A nanobody against a bacterial nitrite reductase small subunit

A tryptophan on a β-strand marked the site, with acidic residues nearby and a stretch of alanines and other nonpolar residues beyond. The target was the small subunit of a bacterial NADH-dependent nitrite reductase.

Target sequence: MTEWQRVCELDALVPDRGAAALIGGHQVALFRLSDSGEVHAVDHLDPFSHANVMARGLVGSRKGTPTVASPMHKQSFDLLTGQCLDDPEVSLQVWPTRVSDGWVEVQVEARSGAA

Starting nanobody: QVQLQESGGGLVQAGGSLRLSCAASGRTFIPILMGWYRQAPGKEREFVATISRGGRTNYADSVKGRFTISRDNAKNTVYLQMNSLKPEDTAVYYCAAEVLFIEDGLAIIYVDELYWGQGTQVTVSS

Predicted complex (target, then binder):
Amino acid sequence: MTEWQRVCELDALVPDRGAAALIGGHQVALFRLSDSGEVHAVDHLDPFSHANVMARGLVGSRKGTPTVASPMHKQSFDLLTGQCLDDPEVSLQVWPTRVSDGWVEVQVEARSGAA
Amino acid sequence: QVQLQESGGGLVQAGGSLRLSCAASGRTFIPILMGWYRQAPGKEREFVATISRGGRTNYADSVKGRFTISRDNAKNTVYLQMNSLKPEDTAVYYCAAEVLFIEDGLAIIYVDELYWGQGTQVTVSS
Repeated sequence: MTEWQRVCELDALVPDRGAAALIGGHQVALFRLSDSGEVHAVDHLDPFSHANVMARGLVGSRKGTPTVASPMHKQSFDLLTGQCLDDPEVSLQVWPTRVSDGWVEVQVEARSGAA
Repeated sequence: QVQLQESGGGLVQAGGSLRLSCAASGRTFIPILMGWYRQAPGKEREFVATISRGGRTNYADSVKGRFTISRDNAKNTVYLQMNSLKPEDTAVYYCAAEVLFIEDGLAIIYVDELYWGQGTQVTVSS
């Protein structure tokens, strides 16, 4: 079952720096963007290095699209779609986010099975 | 690694006042939401008040107008000013915090984890 999970206050996120959040069994990389004020949530797991490092990535922009570059292998990912800009067959999981009453909320998939 | 230490509890007559303090310590975390809960004997722990880093407050209906929560972010300390105390305010008062851990320069948030102090007894005599 999927529902909005309160994660942290918006003011807890430093603009253009990632933070990791452990939400319902997922390790999520959160990015608050200084340009748009939006918050984006992507998988913390780098699909190339298989390490949980994406929140340490460098936020950037490519043709107006916000991106994050992996700290391990420097591949860049579209923060809106999760697609790797350097390899179209690879992507990060992206989760919906919102800011509600000053709180960052994320909608993550429920883990299958009772755990 | 998260330590919350309450102080300021005690015995007071009905109508009196107390001020509770709770200091959060450690070099690997930053408190984001801080607050107070209380538990009377034989009852479930109940929410009293919270305050965000930005100063937004929330109060239980039973304490609105009598209790005031505040914080000093430089000292990682939260305060509860309790005025017009009633015998039904008698409880162990617990400080609570949601925190942002710092590991190798990375902020990490464990969702749904509150960190608790040891509690301080407040007794209001009639």

Every structure, gain, loss and tie described here was calculated, not measured. Numbering is sequential along each chain and follows no antibody scheme.

At the start, the binder's CDR3 ran alongside a target strand, with A107, I109 and V111 forming backbone hydrogen bonds to target A20 and L22. In CDR2, S52, R53 and R56 surrounded target E9, while L33 of CDR1 rested on the tryptophan, target W103. Each step changed the baseline, the best binder up to that point.

Step 1 was G54→R + D112→G. G54 in CDR2 had no lasting contact, and D112 in CDR3 hydrogen-bonded to target Q5. Predicted affinity increased, and this became the baseline. R54 made a salt bridge with target D11 and a backbone hydrogen bond with E9, and binder R56 gained a salt bridge to target D101. Pairing with this acidic patch probably outweighed the lost Q5 bond, although neither change was tested alone.

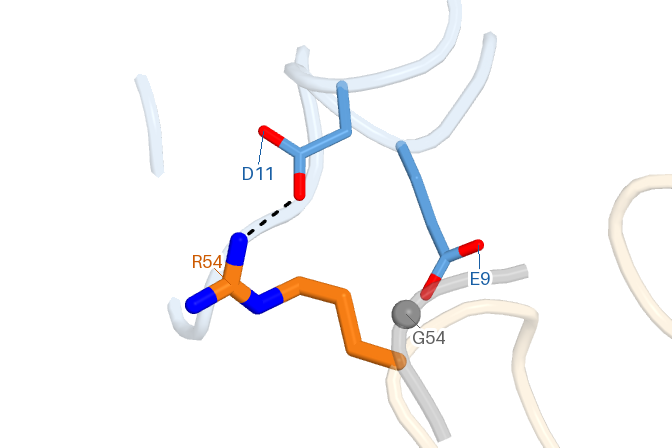
G54→R beside target E9 and D11, with the old side chain gray, the new one orange and target residues blue. In every panel, a dashed line is a polar contact in that particular model; the text goes by what most predictions agree on, which may be fewer bonds.

Step 2, R54→P + I109→T, replaced that arginine and an isoleucine lying against target V7, C8 and A21. The calculation strongly disfavored it, and the baseline stood. P54 only grazed the acidic patch, while T109 kept its backbone bonds but left V7 and C8. Losing either the salt bridge or the nonpolar cover could account for the drop.

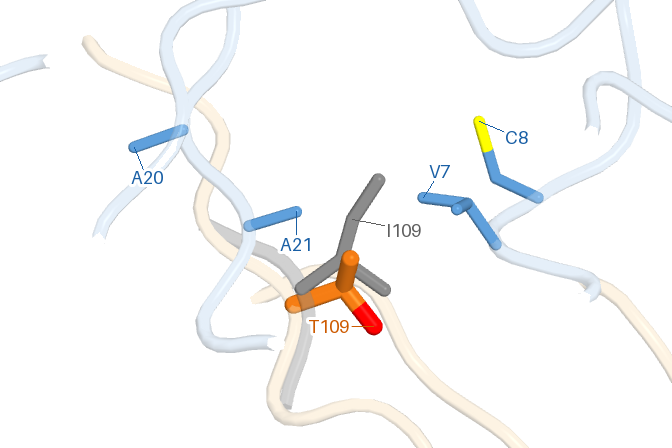
I109→T with target V7, C8, A20 and A21.

Step 3 tried E98→S + L106→E in CDR3. E98 had skimmed target W103, and L106 had leaned on target A55 and R56. The variant was far less likely to bind, by the model, and was dropped. No reliable pose emerged, so contacts offered no explanation. A carboxylate may have been costly where leucine had packed.

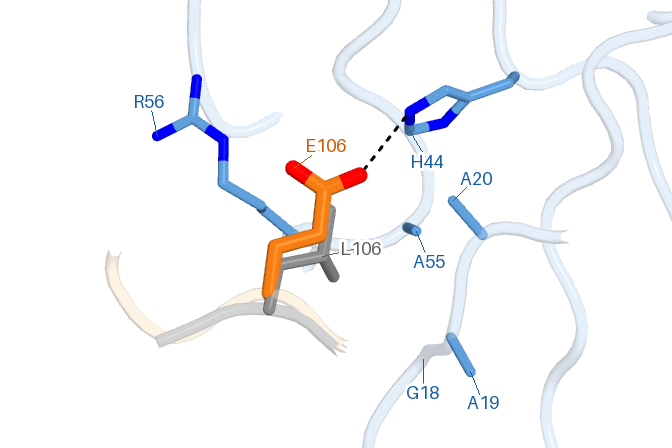
L106→E near target A19, H44, A55 and R56.

Step 4 combined I32→L + L100→M + A107→P. I32 in CDR1 had contacted target E9, A12 and W103, L100 had brushed A12, and A107 had sat on A19. The result was superior by the score, and all three were carried forward. L32 touched less, M100 remained peripheral, and P107 kept alanine's contacts, leaving the gain unexplained by contacts. Proline may have stiffened CDR3 in its bound shape.

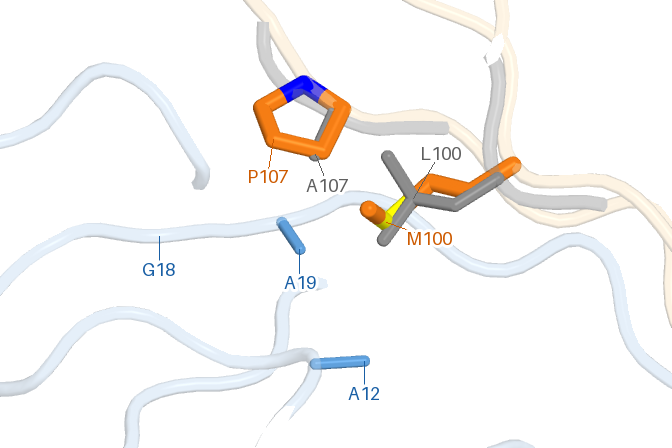
A107→P and L100→M with target A12, G18 and A19.

Step 5 was I108→M + Y110→F. I108 had lightly touched target A20 and L22, and Y110 had rested on L22. Predicted affinity was essentially unchanged, so the baseline stayed. M108 settled against A20 and F110 still covered L22, suggesting that the tyrosine hydroxyl mattered little.

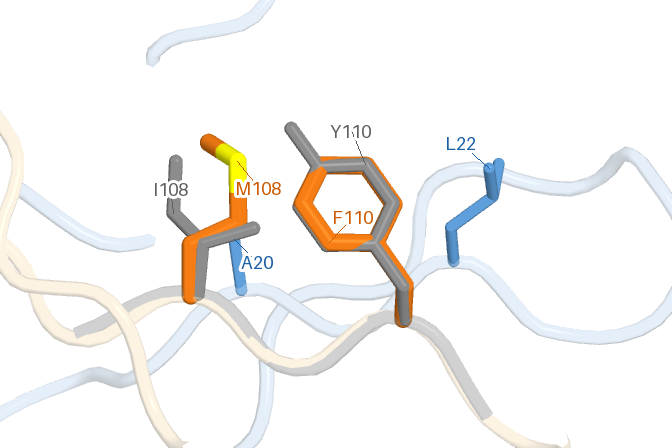
I108→M and Y110→F beside target A20 and L22.

Step 6, L33→V + Y110→R, altered the residues lying on target W103 and L22, respectively. The calculation favored the pair, which entered the baseline. Both contacts persisted, binder S52 now reached W103, and R54 engaged target E9 more closely. The smaller valine may have let CDR2 settle in, while arginine's aliphatic stem could stand in for the ring against L22.

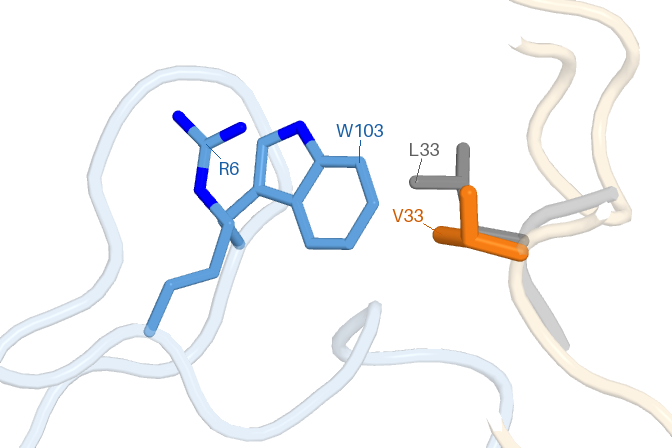
L33→V with target R6 and W103.

Step 7 introduced P107→I + I108→W, where proline had sat on target A19 and isoleucine had grazed A20 and L22. Predicted affinity was much lower, and neither was kept. I107 preserved proline's contacts, and W108 spread over target A20, A21, Q27 and H44. However, binder S52 left W103 and R54 lost its backbone bond with E9. The bulky ring perhaps bought local packing by displacing CDR2.

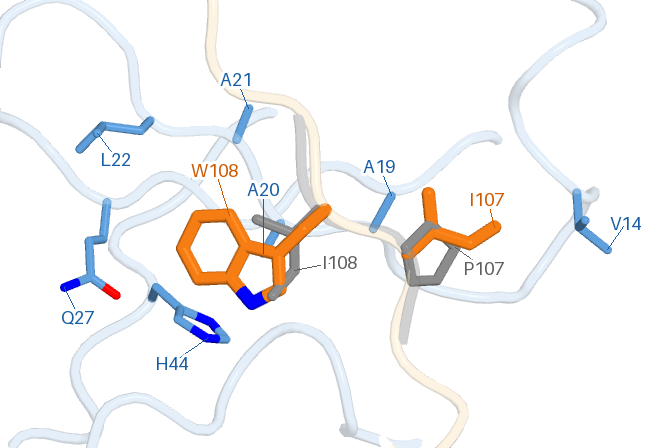
P107→I and I108→W among target A19, A20, A21, Q27 and H44.

Step 8 was S52→V + D104→L + I108→R. S52 had hydrogen-bonded to target E9 and touched W103, D104 had a backbone bond with target R56, and I108 made only glancing contact. This design was far inferior by the score and was discarded. L104 kept the backbone bond and R108 lay on target A20, but V52 lacked the hydroxyl for E9. Binder R54 also withdrew from E9, and I109 from V7. Disruption around the glutamate was a plausible cause.

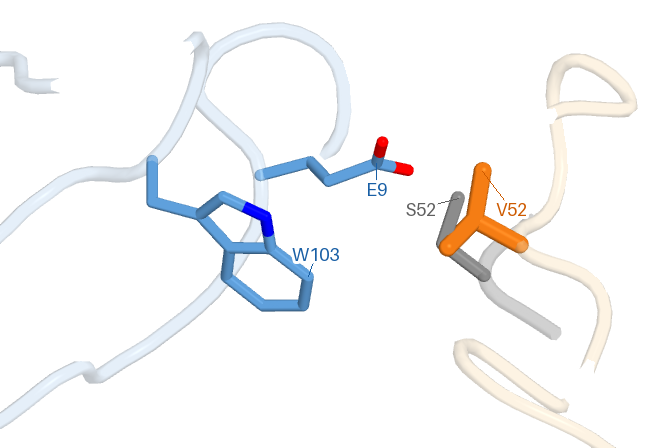
S52→V beside target E9 and W103.

Step 9 brought V33→I + R56→P + P107→W. V33 had touched target W103, binder R56 had bound target E9 and the backbone of D101, and P107 had covered A19. Predicted affinity decreased, leaving the baseline in place. I33 stayed on W103, but P56 made no stable contact, W107 left A19, and S52 lost its hydrogen bond to E9. New salt bridges from binder R53 to target E9 and D11 apparently did not compensate.

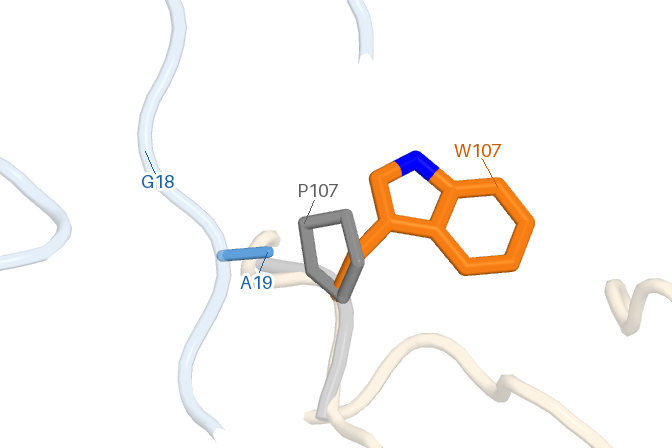
P107→W with target G18 and A19.

Step 10, V33→L + P107→A, restored the starting residues at the contacts with target W103 and A19. The model rated it less likely to bind, so valine and proline remained. L33 still met W103, and A107 kept its backbone bond but this time missed A19. This suggested that at least one of V33 and P107 had contributed to the earlier gains.

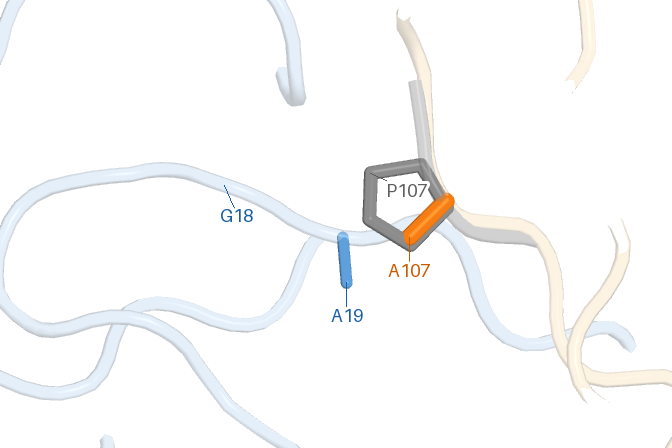
P107→A with target G18 and A19.

Step 11 tried D104→S + L106→R. Both old residues had contacted target R56, and the leucine also A55. Predicted affinity decreased sharply, and the pair was rejected. R106 still touched target R56 but lay near target R17, while binder E103 and S104 no longer made backbone bonds with that R56. Repulsion in this basic region probably contributed.

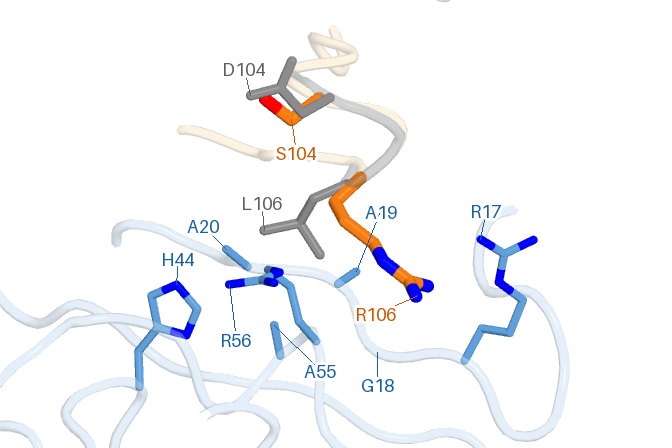
D104→S and L106→R near target R17, A55 and R56.

Step 12 was L32→A + R56→K + R110→V. L32 had brushed target C8 and A12, binder R56 had linked E9 and D101, and R110 had lain on L22. It was strongly disfavored by the calculation and set aside. A32 lost contact, K56 formed a salt bridge with D101 instead of E9, V110 stayed on L22, and S52 left W103. The shorter side chains at 32 and 110 may have supported the loops less well, but the contacts identified no single cause.

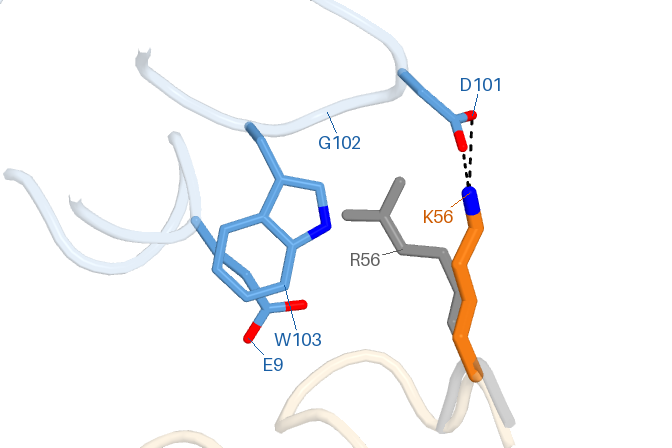
Binder R56→K with target E9, D101 and W103.

Step 13 paired R54→K + L106→H. The arginine had bound target E9 and D11, and the leucine had covered target A55 and R56. Predicted affinity was lower, and the baseline held. K54 preserved the D11 salt bridge, whereas H106 missed A55, and binder E103 and D104 lost their bonds with target R56. The CDR3 change seemed the likelier cause.

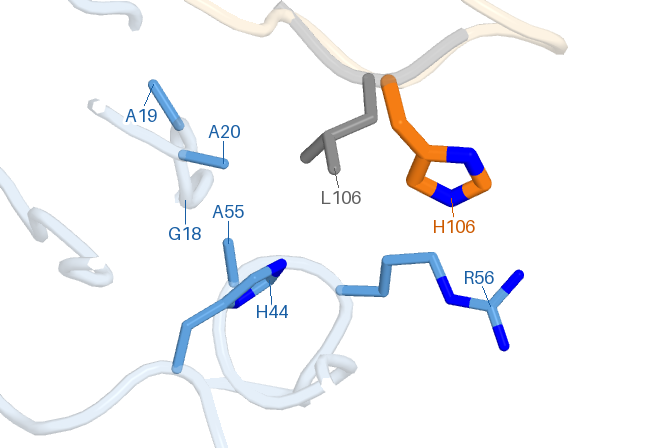
L106→H near target H44, A55 and R56.

Step 14, L106→I + R110→Y, replaced the same leucine and the arginine on target L22. The variant was inferior by the score and was not retained. Y110 stayed on L22, but I106 missed A55, the E103 and D104 bonds disappeared again, and I109 left target V7. Since isoleucine is also nonpolar, leucine's shape may have mattered.

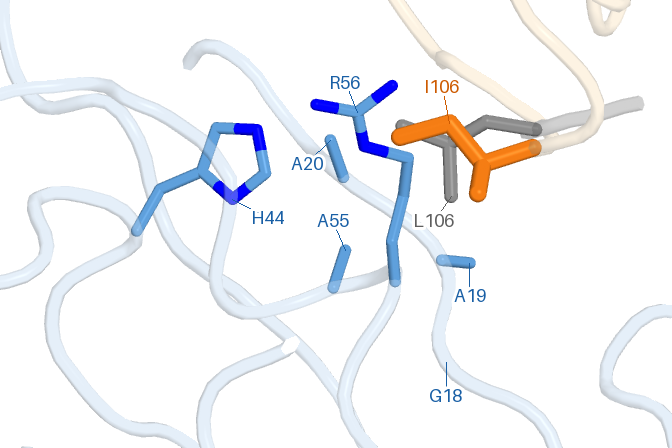
L106→I near target H44, A55 and R56.

Step 15 was R54→N + R56→K, changing the binder arginines that faced target E9, D11 and D101. The score was about level, and the baseline was kept. N54 hydrogen-bonded to E9 and D11, and K56 paired with D101. Neutral hydrogen bonding thus appeared able to replace the salt bridge at 54, and K56 alone seemed unlikely to explain step 12.

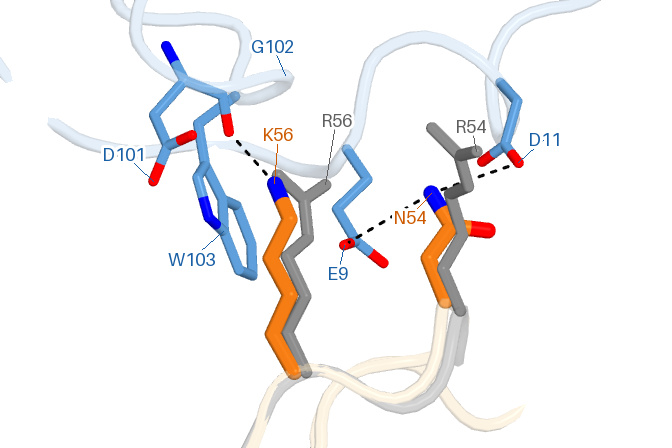
Binder R54→N and R56→K with target E9, D11 and D101.

Step 16 tried R56→H + L106→D, replacing the binder's link to target E9 and D101 and its leucine on target A55 and R56. The calculation disfavored it, and it was dropped. H56 had no persistent contact. D106 gained a salt bridge with target R56, but the A55 contact and the E103 and D104 bonds were lost. The new charge pair apparently could not offset the combined losses.

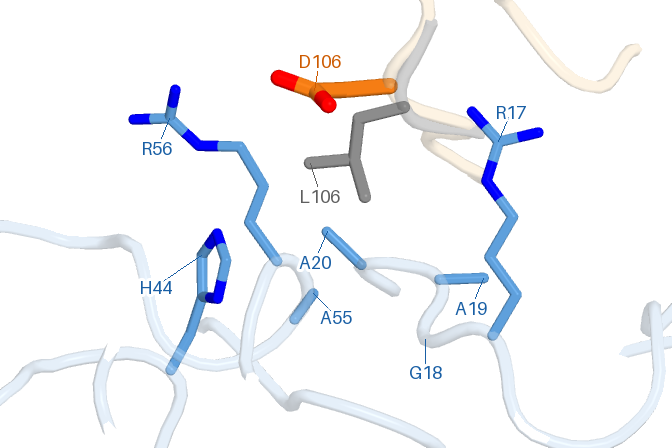
L106→D near target R17, A55 and R56.

The best design overall came from step 6 and carried I32→L + L33→V + G54→R + L100→M + A107→P + Y110→R + D112→G. Its predicted affinity was far higher than the starting design's, and its interface was modelled with confidence.

Final nanobody: QVQLQESGGGLVQAGGSLRLSCAASGRTFIPLVMGWYRQAPGKEREFVATISRRGRTNYADSVKGRFTISRDNAKNTVYLQMNSLKPEDTAVYYCAAEVMFIEDGLPIIRVGELYWGQGTQVTVSS

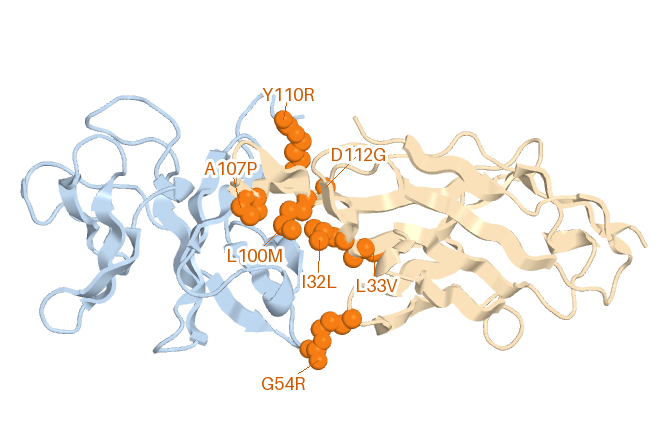
The final complex, with the target pale blue, the binder pale orange and side chains that differ from the start as orange spheres.

Against this target, the predictions favored a CDR3 whose backbone paired with target A20 and L22, with proline at binder 107 and nonpolar I109 and V111 over target V7. Leucine appeared to suit 106: every design replacing it fared worse, though each carried a second change. In CDR2, the predictions favored hydrogen-bond donors facing target E9, D11 and D101, namely serine at 52, arginine or asparagine at 54, and arginine or possibly lysine at 56. A compact nonpolar residue at 33 suited target W103. With the caution that changes came in groups, the calculations argued against proline at 54 or 56, charge at 106, a small polar residue at 109, and tryptophan at 107 or 108.